Changing a nanobody against an MntA family antitoxin

The target was a type VII toxin-antitoxin system MntA family adenylyltransferase antitoxin from an unclassified Pseudoalteromonas: MIEKEKIIVQCLREKIPTLTLVYLFGSRADGSNTTKSDYDVAILTSQPLDNYQRFTIAQELAIRLDCDVDLVDLRQASTVLKMQVASTGRLLFGEKIEDDTFSAAAYSMYAHLQEQRRDVVDAYIQGVKDE

The starting binder was a nanobody: EVQLVESGGGLVQPGGSLRLSCAASGRTISDYIMGWFRQAPGQEREFVALISRSGSVTDYSDSAKGRFTISRDNAKNTVYLQMNSLKPEDTGVYFCAAIELGGGPRMYWGQGTQVTVSS

Modelled complex:
């Protein structure tokens, strides 16, 4: 785990006692980033996190990283965003069972949503299924 | 890369049972969320069941809940779908899926096995 990722985890653990998961996602997770790319960070907590607290923590991370930070609260994230994090993100912190539970729940919610909207929405899974 | 081969499909009477198997090779399934999907002629592929990497979390579509059970045996690198109380509406091609998370969007599909429920 690289130095800036350690800073992210350390800061979040200090500020959020109920932190259960941290993911890095977006360009920093898939390696398409530049040196100026934002850090897209997603968190799960065992208790609700106040939106003002989350914003304040994101600003502190941005200062420490010298880079913009988007800090996503997975409790509040849309089904699509949860699925993006689960499928393309990289786990920086958390127990494997917590990661397994979140990831399975995210995919389950996404699969049910696709069932309800199959006449209207293109299948995201089909677009990325080929290996 | 993981390769998936489904088996156990066939023709069965309404009310009958079938057990589908999905044998994996190339990679162990212990790192994948596994699922079953089905496709009737002229329809989009639809979710049936999924099971978390450890097996601790399962979920089912409304039509499958109470009748179907997904399970995994990571030591045998195999996923199962036990289908009970089958109905004509369950007819279709059943696909096993492996869902790779963390680092890039990857879904791996088997070729499917036909299930036909009719008198």

The site was mostly helical. The nanobody's CDR2 loop lay along the target's Asp99 to His112, its framework covered the target's Ala111 and His112, and CDR3 reached the target's Ala86, Ser87 and Tyr107. Residues are numbered sequentially along each chain, not by an antibody scheme. Every structure and binding outcome here was computed, and none was measured experimentally. Each variant changed the binder alone and was compared with its parent, the best design up to that point.

The first variant changed Ser52 to Asn and Asp59 to Tyr in CDR2, and was predicted to be very harmful. In the parent, Ser52 hydrogen bonded to the target's Asp100, and Asp59 to the target's Ser108 and His112. The larger replacements may have fitted these polar sites poorly, but the variant could not be placed reliably enough to tell.

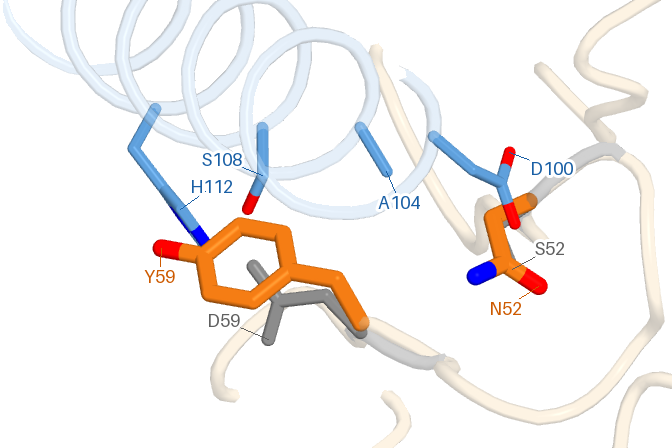
Ser52 to Asn and Asp59 to Tyr near the target's Asp100, Ser108 and His112, overlaid on the parent's pose, with old side chains gray, new ones orange and target residues blue. Here and below, any dashes link polar atoms that lie close in one sampled model; a bond that most other predictions lack is treated as absent in the text.

Changing Arg53 to Met and Ser54 to Tyr was predicted to be very helpful. Met53 gave up a salt bridge to the target's Asp99 and Tyr54 a side-chain hydrogen bond to the target's Asp100, yet both kept their backbone bonds to Asp100. The new ring lay against the target's Lys96, Ile97 and Asp100, and the added buried surface plausibly outweighed the polar losses. The pose also shifted, bringing the binder's Ser56 to the target's Thr101 and breaking contact with the target's Ile125. This variant became the parent.

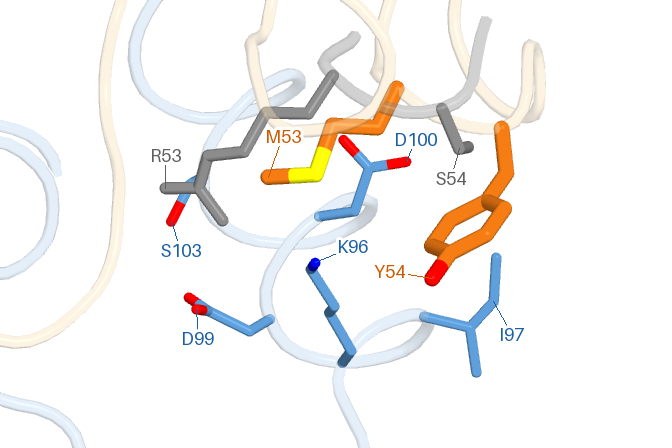
Arg53 to Met and Ser54 to Tyr beside the target's Lys96, Ile97, Asp99 and Asp100.

Ile33 to Phe in CDR1, together with Tyr54 to Ser, proved very harmful in the prediction. Ile33 had rested on the target's Ser103 and Ala104, where a phenyl ring might be crowded, and serine could not cover the surface that Tyr54 had. No dependable binding position emerged to test either explanation.

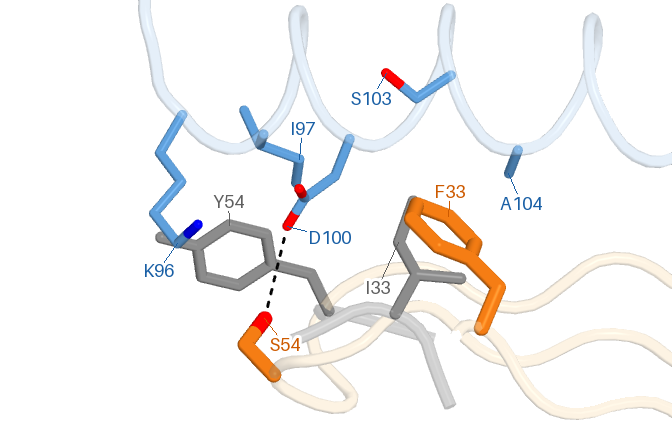
Ile33 to Phe and Tyr54 to Ser near the target's Lys96, Ile97, Asp100, Ser103 and Ala104.

The next variant combined Asp31 to Glu, Met53 to Arg and Pro105 to Gln, and was predicted to be harmful. Arg53 formed salt bridges with the target's Asp99 and Asp100. However, Glu31 in CDR1 lost the bridge that aspartate had made to the target's Lys96, and Gln105 in CDR3 kept proline's contact with the target's Ser87 but not Thr88. New salt bridges alone did not ensure a gain.

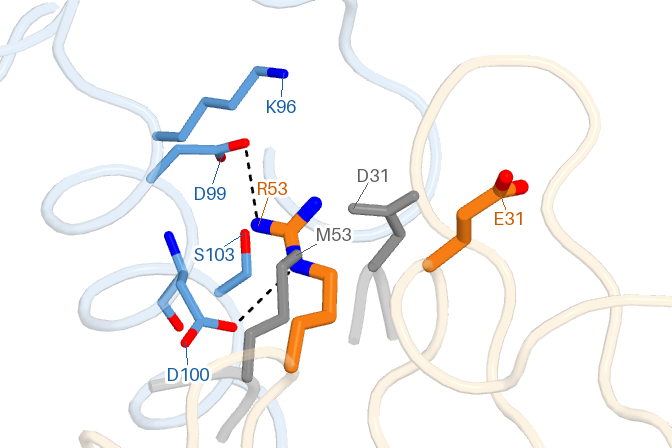
Asp31 to Glu and Met53 to Arg near the target's Lys96, Asp99 and Asp100.

For Ser52 to Ala with Asp59 to Val, the predicted effect was very harmful. Neither new side chain could form the parent's hydrogen bonds to the target's Asp100, Ser108 and His112, and the binding position again became uncertain. Since alanine is smaller than serine, bulk was probably not the whole difficulty with this pair of positions.

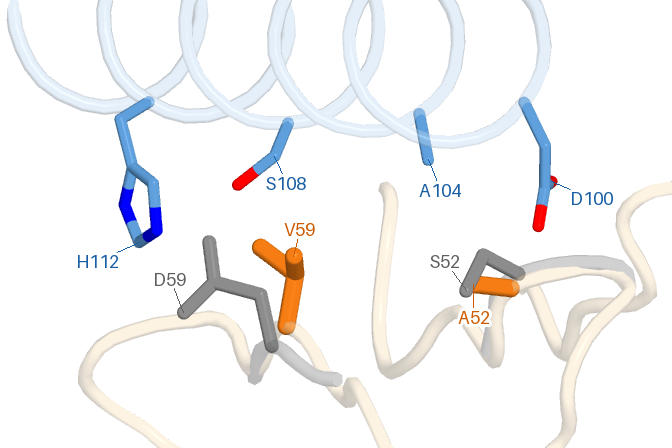
Ser52 to Ala and Asp59 to Val, overlaid on the parent's pose, near the target's Asp100, Ser108 and His112.

Ser56 to Asp, Gly102 to Arg and Pro105 to Phe were together predicted to be helpful. Where Gly102 in CDR3 had made no lasting contact, arginine hydrogen bonded to the backbone of the target's Ala86 and Gly89 and formed a salt bridge with the target's Asp99. Phe105 met the target's Tyr107, whereas proline had lain by Ser87 and Thr88. Asp56 kept the bond to the target's Thr101 and touched Ile97, though it sat near the like-charged Asp100. A better anchored CDR3 was a likely reason for the gain, and all three changes were carried forward.

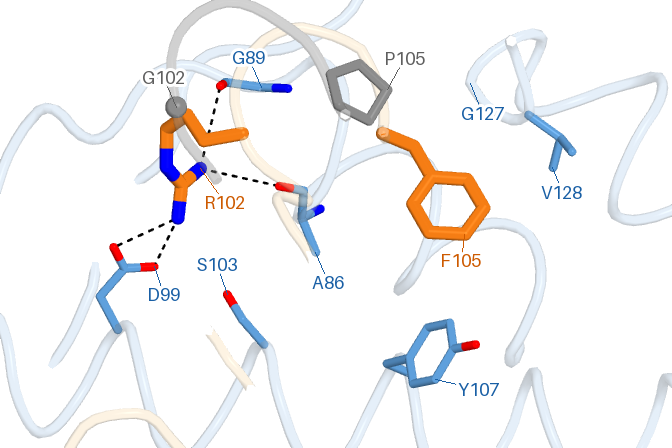
Gly102 to Arg and Pro105 to Phe near the target's Ala86, Gly89, Asp99 and Tyr107, with the parent overlaid on the new pose.

A variant with Tyr54 to Arg and Met107 to Phe was predicted to be very harmful. Phe107 in CDR3 made fuller contact with the target's Tyr107 than methionine had. Arg54, however, retained only the target's Ile97, losing Lys96 and Asp100, and the binder's Ser52 also lost its bond to Asp100. Arginine could in principle pair with that aspartate, but here it seemed to loosen CDR2.

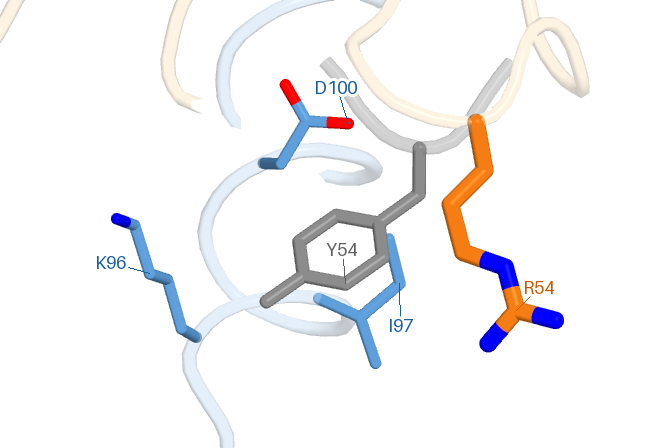
Tyr54 to Arg beside the target's Lys96, Ile97 and Asp100.

The prediction for Glu100 to Arg with Met107 to Glu, both in CDR3, was helpful. Methionine had only grazed the target's Tyr107, whereas glutamate lay against it and formed a hydrogen bond, a natural partnership for a carboxylate and a phenol. The binder's position 100 made no consistent target contact before or after, so its share was unclear. In the framework, Phe37 reached the target's Ala111, and Glu44 bonded to the backbone of the target's Glu115 despite their like charges. This became the new parent.

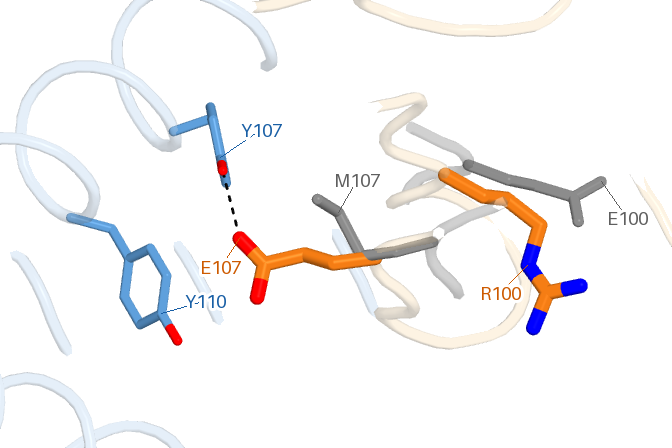
Glu100 to Arg and Met107 to Glu, shown with the target's Tyr107 and Tyr110.

Replacing Ile33 with Thr and Gly104 with Ser was predicted to be very harmful. The smaller, more polar Thr33 only skimmed the target's Asp100 and Ala104, where isoleucine had fitted against Ser103 and Ala104. Ser104 in CDR3 lost glycine's backbone bond to the target's Ser87, perhaps because that bond required a loop shape that glycine adopts more easily.

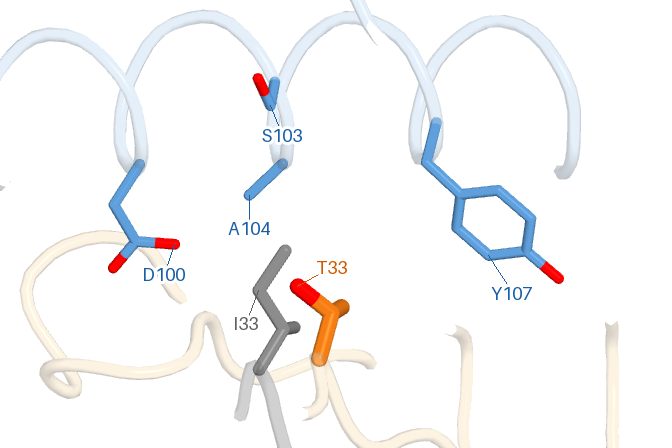
Ile33 to Thr near the target's Asp100, Ser103 and Ala104.

Leu50 to Pro and Ser52 to Lys made a pair predicted to be very harmful. Leu50 in CDR2 had covered the target's Tyr107 and Ser108, and Ser52 had bonded to the target's Asp100. Proline can distort a backbone and lysine needs far more room than serine, but without a trustworthy pose these remained guesses.

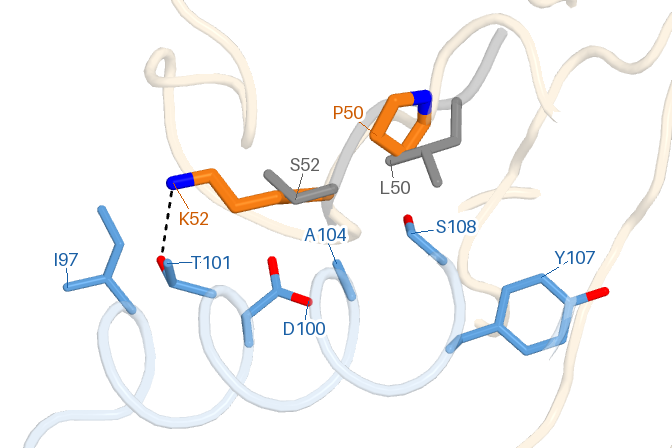
Leu50 to Pro and Ser52 to Lys near the target's Asp100, Tyr107 and Ser108.

With Ser52 to Arg and Leu101 to Val, the predicted result was very harmful. Arg52 lay against the target's Ala104 and made no bond to Asp100, despite its opposite charge. The shorter Val101 in CDR3 kept the target's Ala86 and Ser103 and touched Ser87, but no longer reached Met83. Side-chain length appeared to matter at both positions.

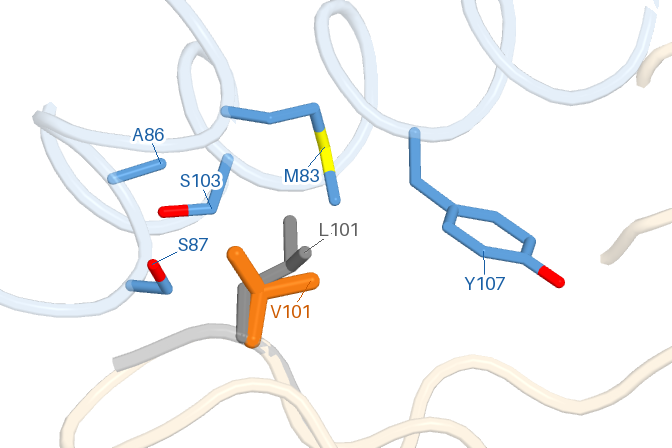
Leu101 to Val among the target's Met83, Ala86, Ser87 and Ser103.

Leu50 to Arg, combined with Asp56 to Asn, was predicted to be harmful. Arg50 still touched the target's Tyr107 and now hydrogen bonded to Ser108, while Asn56 kept the target's Ile97 and Thr101 without the repulsion from Asp100. Both looked reasonable locally, but the binder's Phe37 lost the target's Tyr107 and Ala111, and its Ile33 lost the target's Ser103. The long arginine may have disturbed this neighboring nonpolar fit.

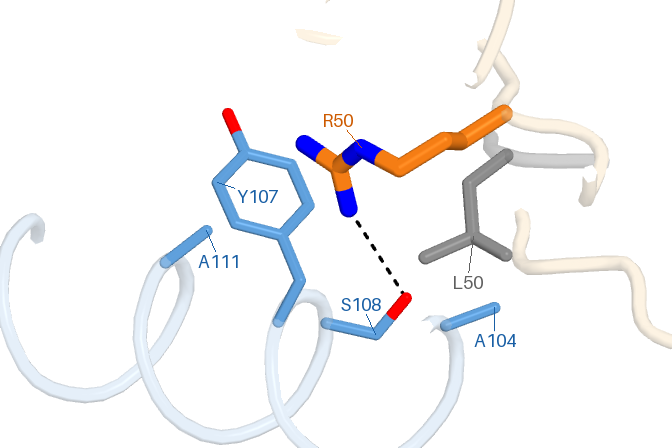
Leu50 to Arg beside the target's Ala104, Tyr107, Ser108 and Ala111.

Changing Leu101 to Ser and Phe105 to Ala was very harmful by prediction. Leucine had contacted the target's Met83, Ala86 and Ser103, and phenylalanine the target's Met83, Tyr107 and Tyr110. Their small replacements left only a faint touch on the target's Ser87, and the pose shifted. A new salt bridge from the binder's Glu44 to the target's Arg118 apparently could not replace the lost hydrophobic surface.

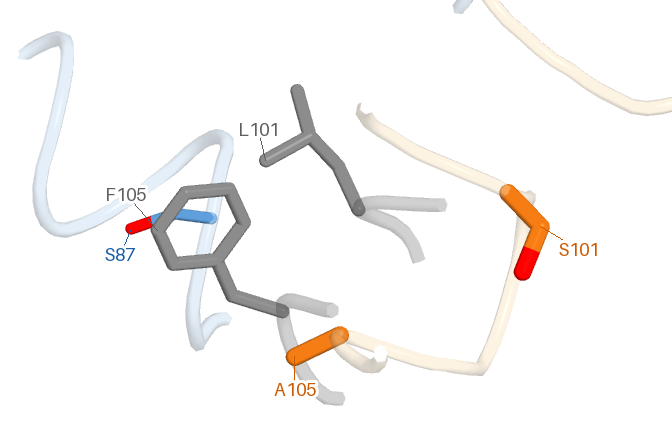
Leu101 to Ser and Phe105 to Ala near the target's Ser87, with the parent overlaid on the new pose.

Another variant carried Asp56 to Leu and Ile99 to Tyr, which were predicted to be very harmful. Leu56 lost the hydrogen bond to the target's Thr101 and instead met Lys96, Ile97 and Asp100, the patch Tyr54 had occupied in the parent. Tyr99 in CDR3 added a hydrogen bond to isoleucine's contact with the target's Tyr107. The pose shifted and the binder's Ile33 left the target's Ala104, so the new contacts may have cost the overall fit.

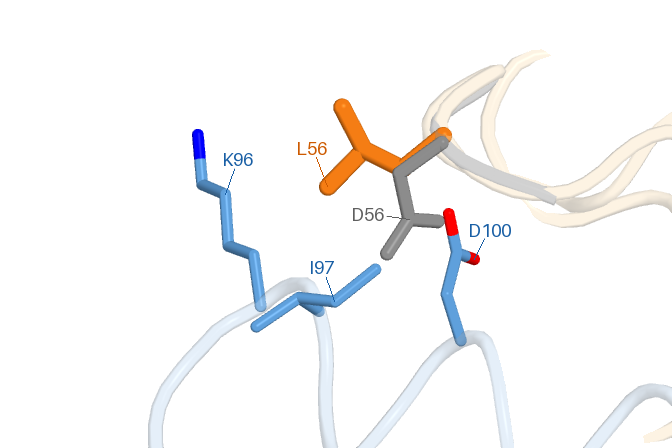
Asp56 to Leu near the target's Lys96, Ile97 and Asp100, with the parent overlaid on the new pose.

Gly103 to Glu and Gly104 to Tyr were jointly predicted to be harmful. Both CDR3 glycines had made backbone-to-backbone hydrogen bonds with the target's Ser87, which their replacements merely brushed. The binder's Leu101 also lost the target's Met83, and Arg102 its backbone-to-backbone bond with the target's Ala86. Side chains here probably kept the loop from lying close.

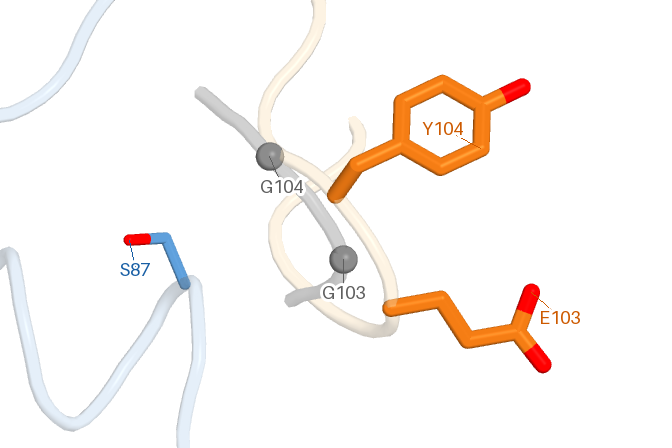
Gly103 to Glu and Gly104 to Tyr beside the target's Ser87.

The combination of Ile33 to Leu, Tyr54 to Ser and Phe105 to Pro was predicted to be very harmful. Leu33 traded the target's Ser103 for Tyr107. Ser54 hydrogen bonded to the target's Asp100 but left Lys96 and Ile97, while Pro105 kept the target's Met83 and touched Ser87 but lost Tyr107 and Tyr110. Removing both aromatic rings was a plausible cause.

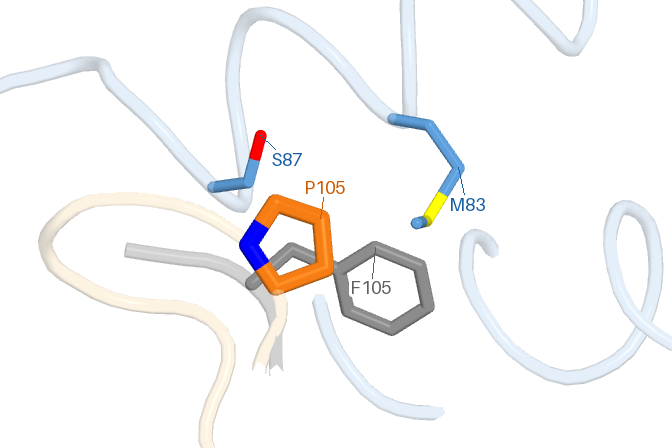
Phe105 to Pro near the target's Met83 and Ser87.

Reverting Arg102 to Gly and Glu107 to Met had a very harmful predicted effect. Arginine had touched the target's Tyr23, bonded to the backbone of Val85, Ala86 and Gly89, and paired with Asp99. Glycine offered only its own backbone, to the target's Ala86 and Ser87. Met107 lost the hydrogen bond to the target's Tyr107, so CDR3 seemed to have lost polar anchors on both sides.

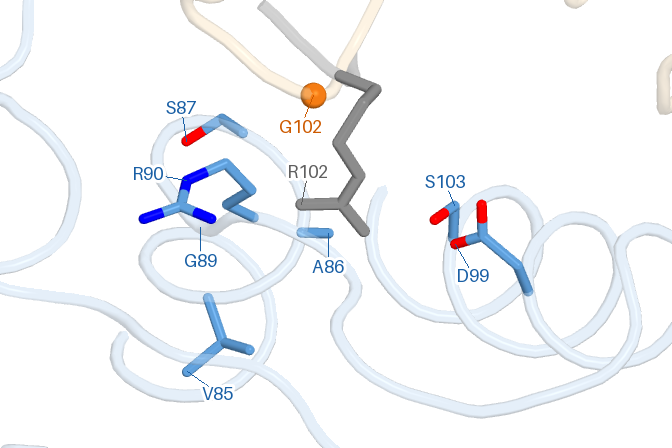
Arg102 to Gly near the target's Val85, Ala86, Ser87, Gly89 and Asp99.

Asp59 to Leu with Arg102 to Tyr was predicted to be harmful. Leu59 could not keep the hydrogen bond to the target's Ser108 and made only glancing contacts there. Tyr102 lightly touched the target's Ala86 and Ser87 and reproduced none of arginine's bonds, suggesting that this spot called for a charged hydrogen-bond donor more than for bulk.

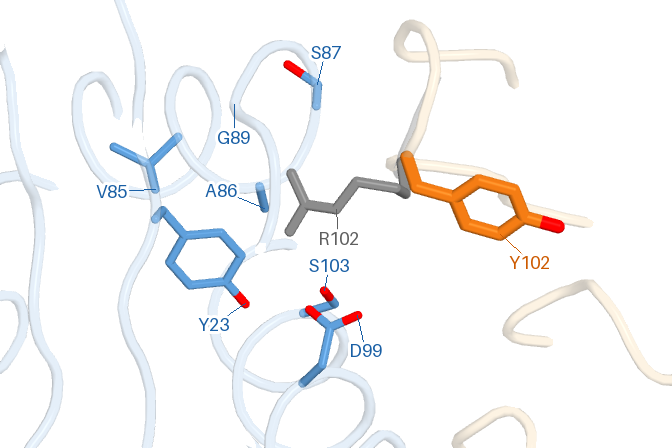
Arg102 to Tyr near the target's Tyr23, Val85, Ala86, Gly89 and Asp99.

The best design overall was the eighth variant, carrying Met53, Tyr54, Asp56, Arg100, Arg102, Phe105 and Glu107. It had a confidently modelled interface and was predicted to be a large improvement on the start: EVQLVESGGGLVQPGGSLRLSCAASGRTISDYIMGWFRQAPGQEREFVALISMYGDVTDYSDSAKGRFTISRDNAKNTVYLQMNSLKPEDTGVYFCAAIRLRGGFREYWGQGTQVTVSS

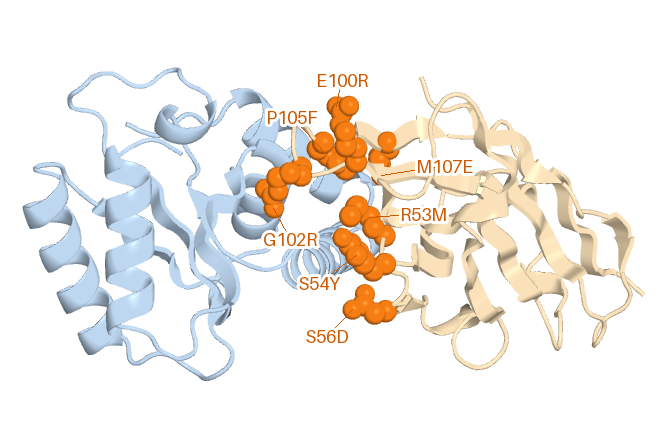
The final complex, with the target pale blue, the binder pale orange and side chains that differ from the start as orange spheres.

Because changes always came in groups, the preferences at single positions are inferences. In CDR2, the predictions favored a small hydroxyl at 52 and backbone bonds from 53 and 54, all directed at the target's Asp100. They also favored an aromatic ring at 54 over the target's Lys96 and Ile97, and aspartates at 56 and 59 bonding to the target's Thr101 and Ser108. The binder's Ile33 and Leu50 supplied moderately sized nonpolar cover for the helix from the target's Ser103 to Ser108, with the framework's Phe37 and Phe47 over the target's Ala111.

In CDR3, the predictions favored large hydrophobic side chains at 101 and 105 against the target's Met83, with the ring at 105 extending to the target's Tyr107 and Tyr110. They favored arginine at 102 between the target's Asp99 and the backbone around Ala86, glycines at 103 and 104 beside the target's Ser87, and glutamate at 107 bonding to the target's Tyr107. They argued against replacing Ser52, shrinking the hydrophobic anchors, giving those glycines side chains, or placing arginine at 50, 52 or 54 simply because the nearby target surface is acidic.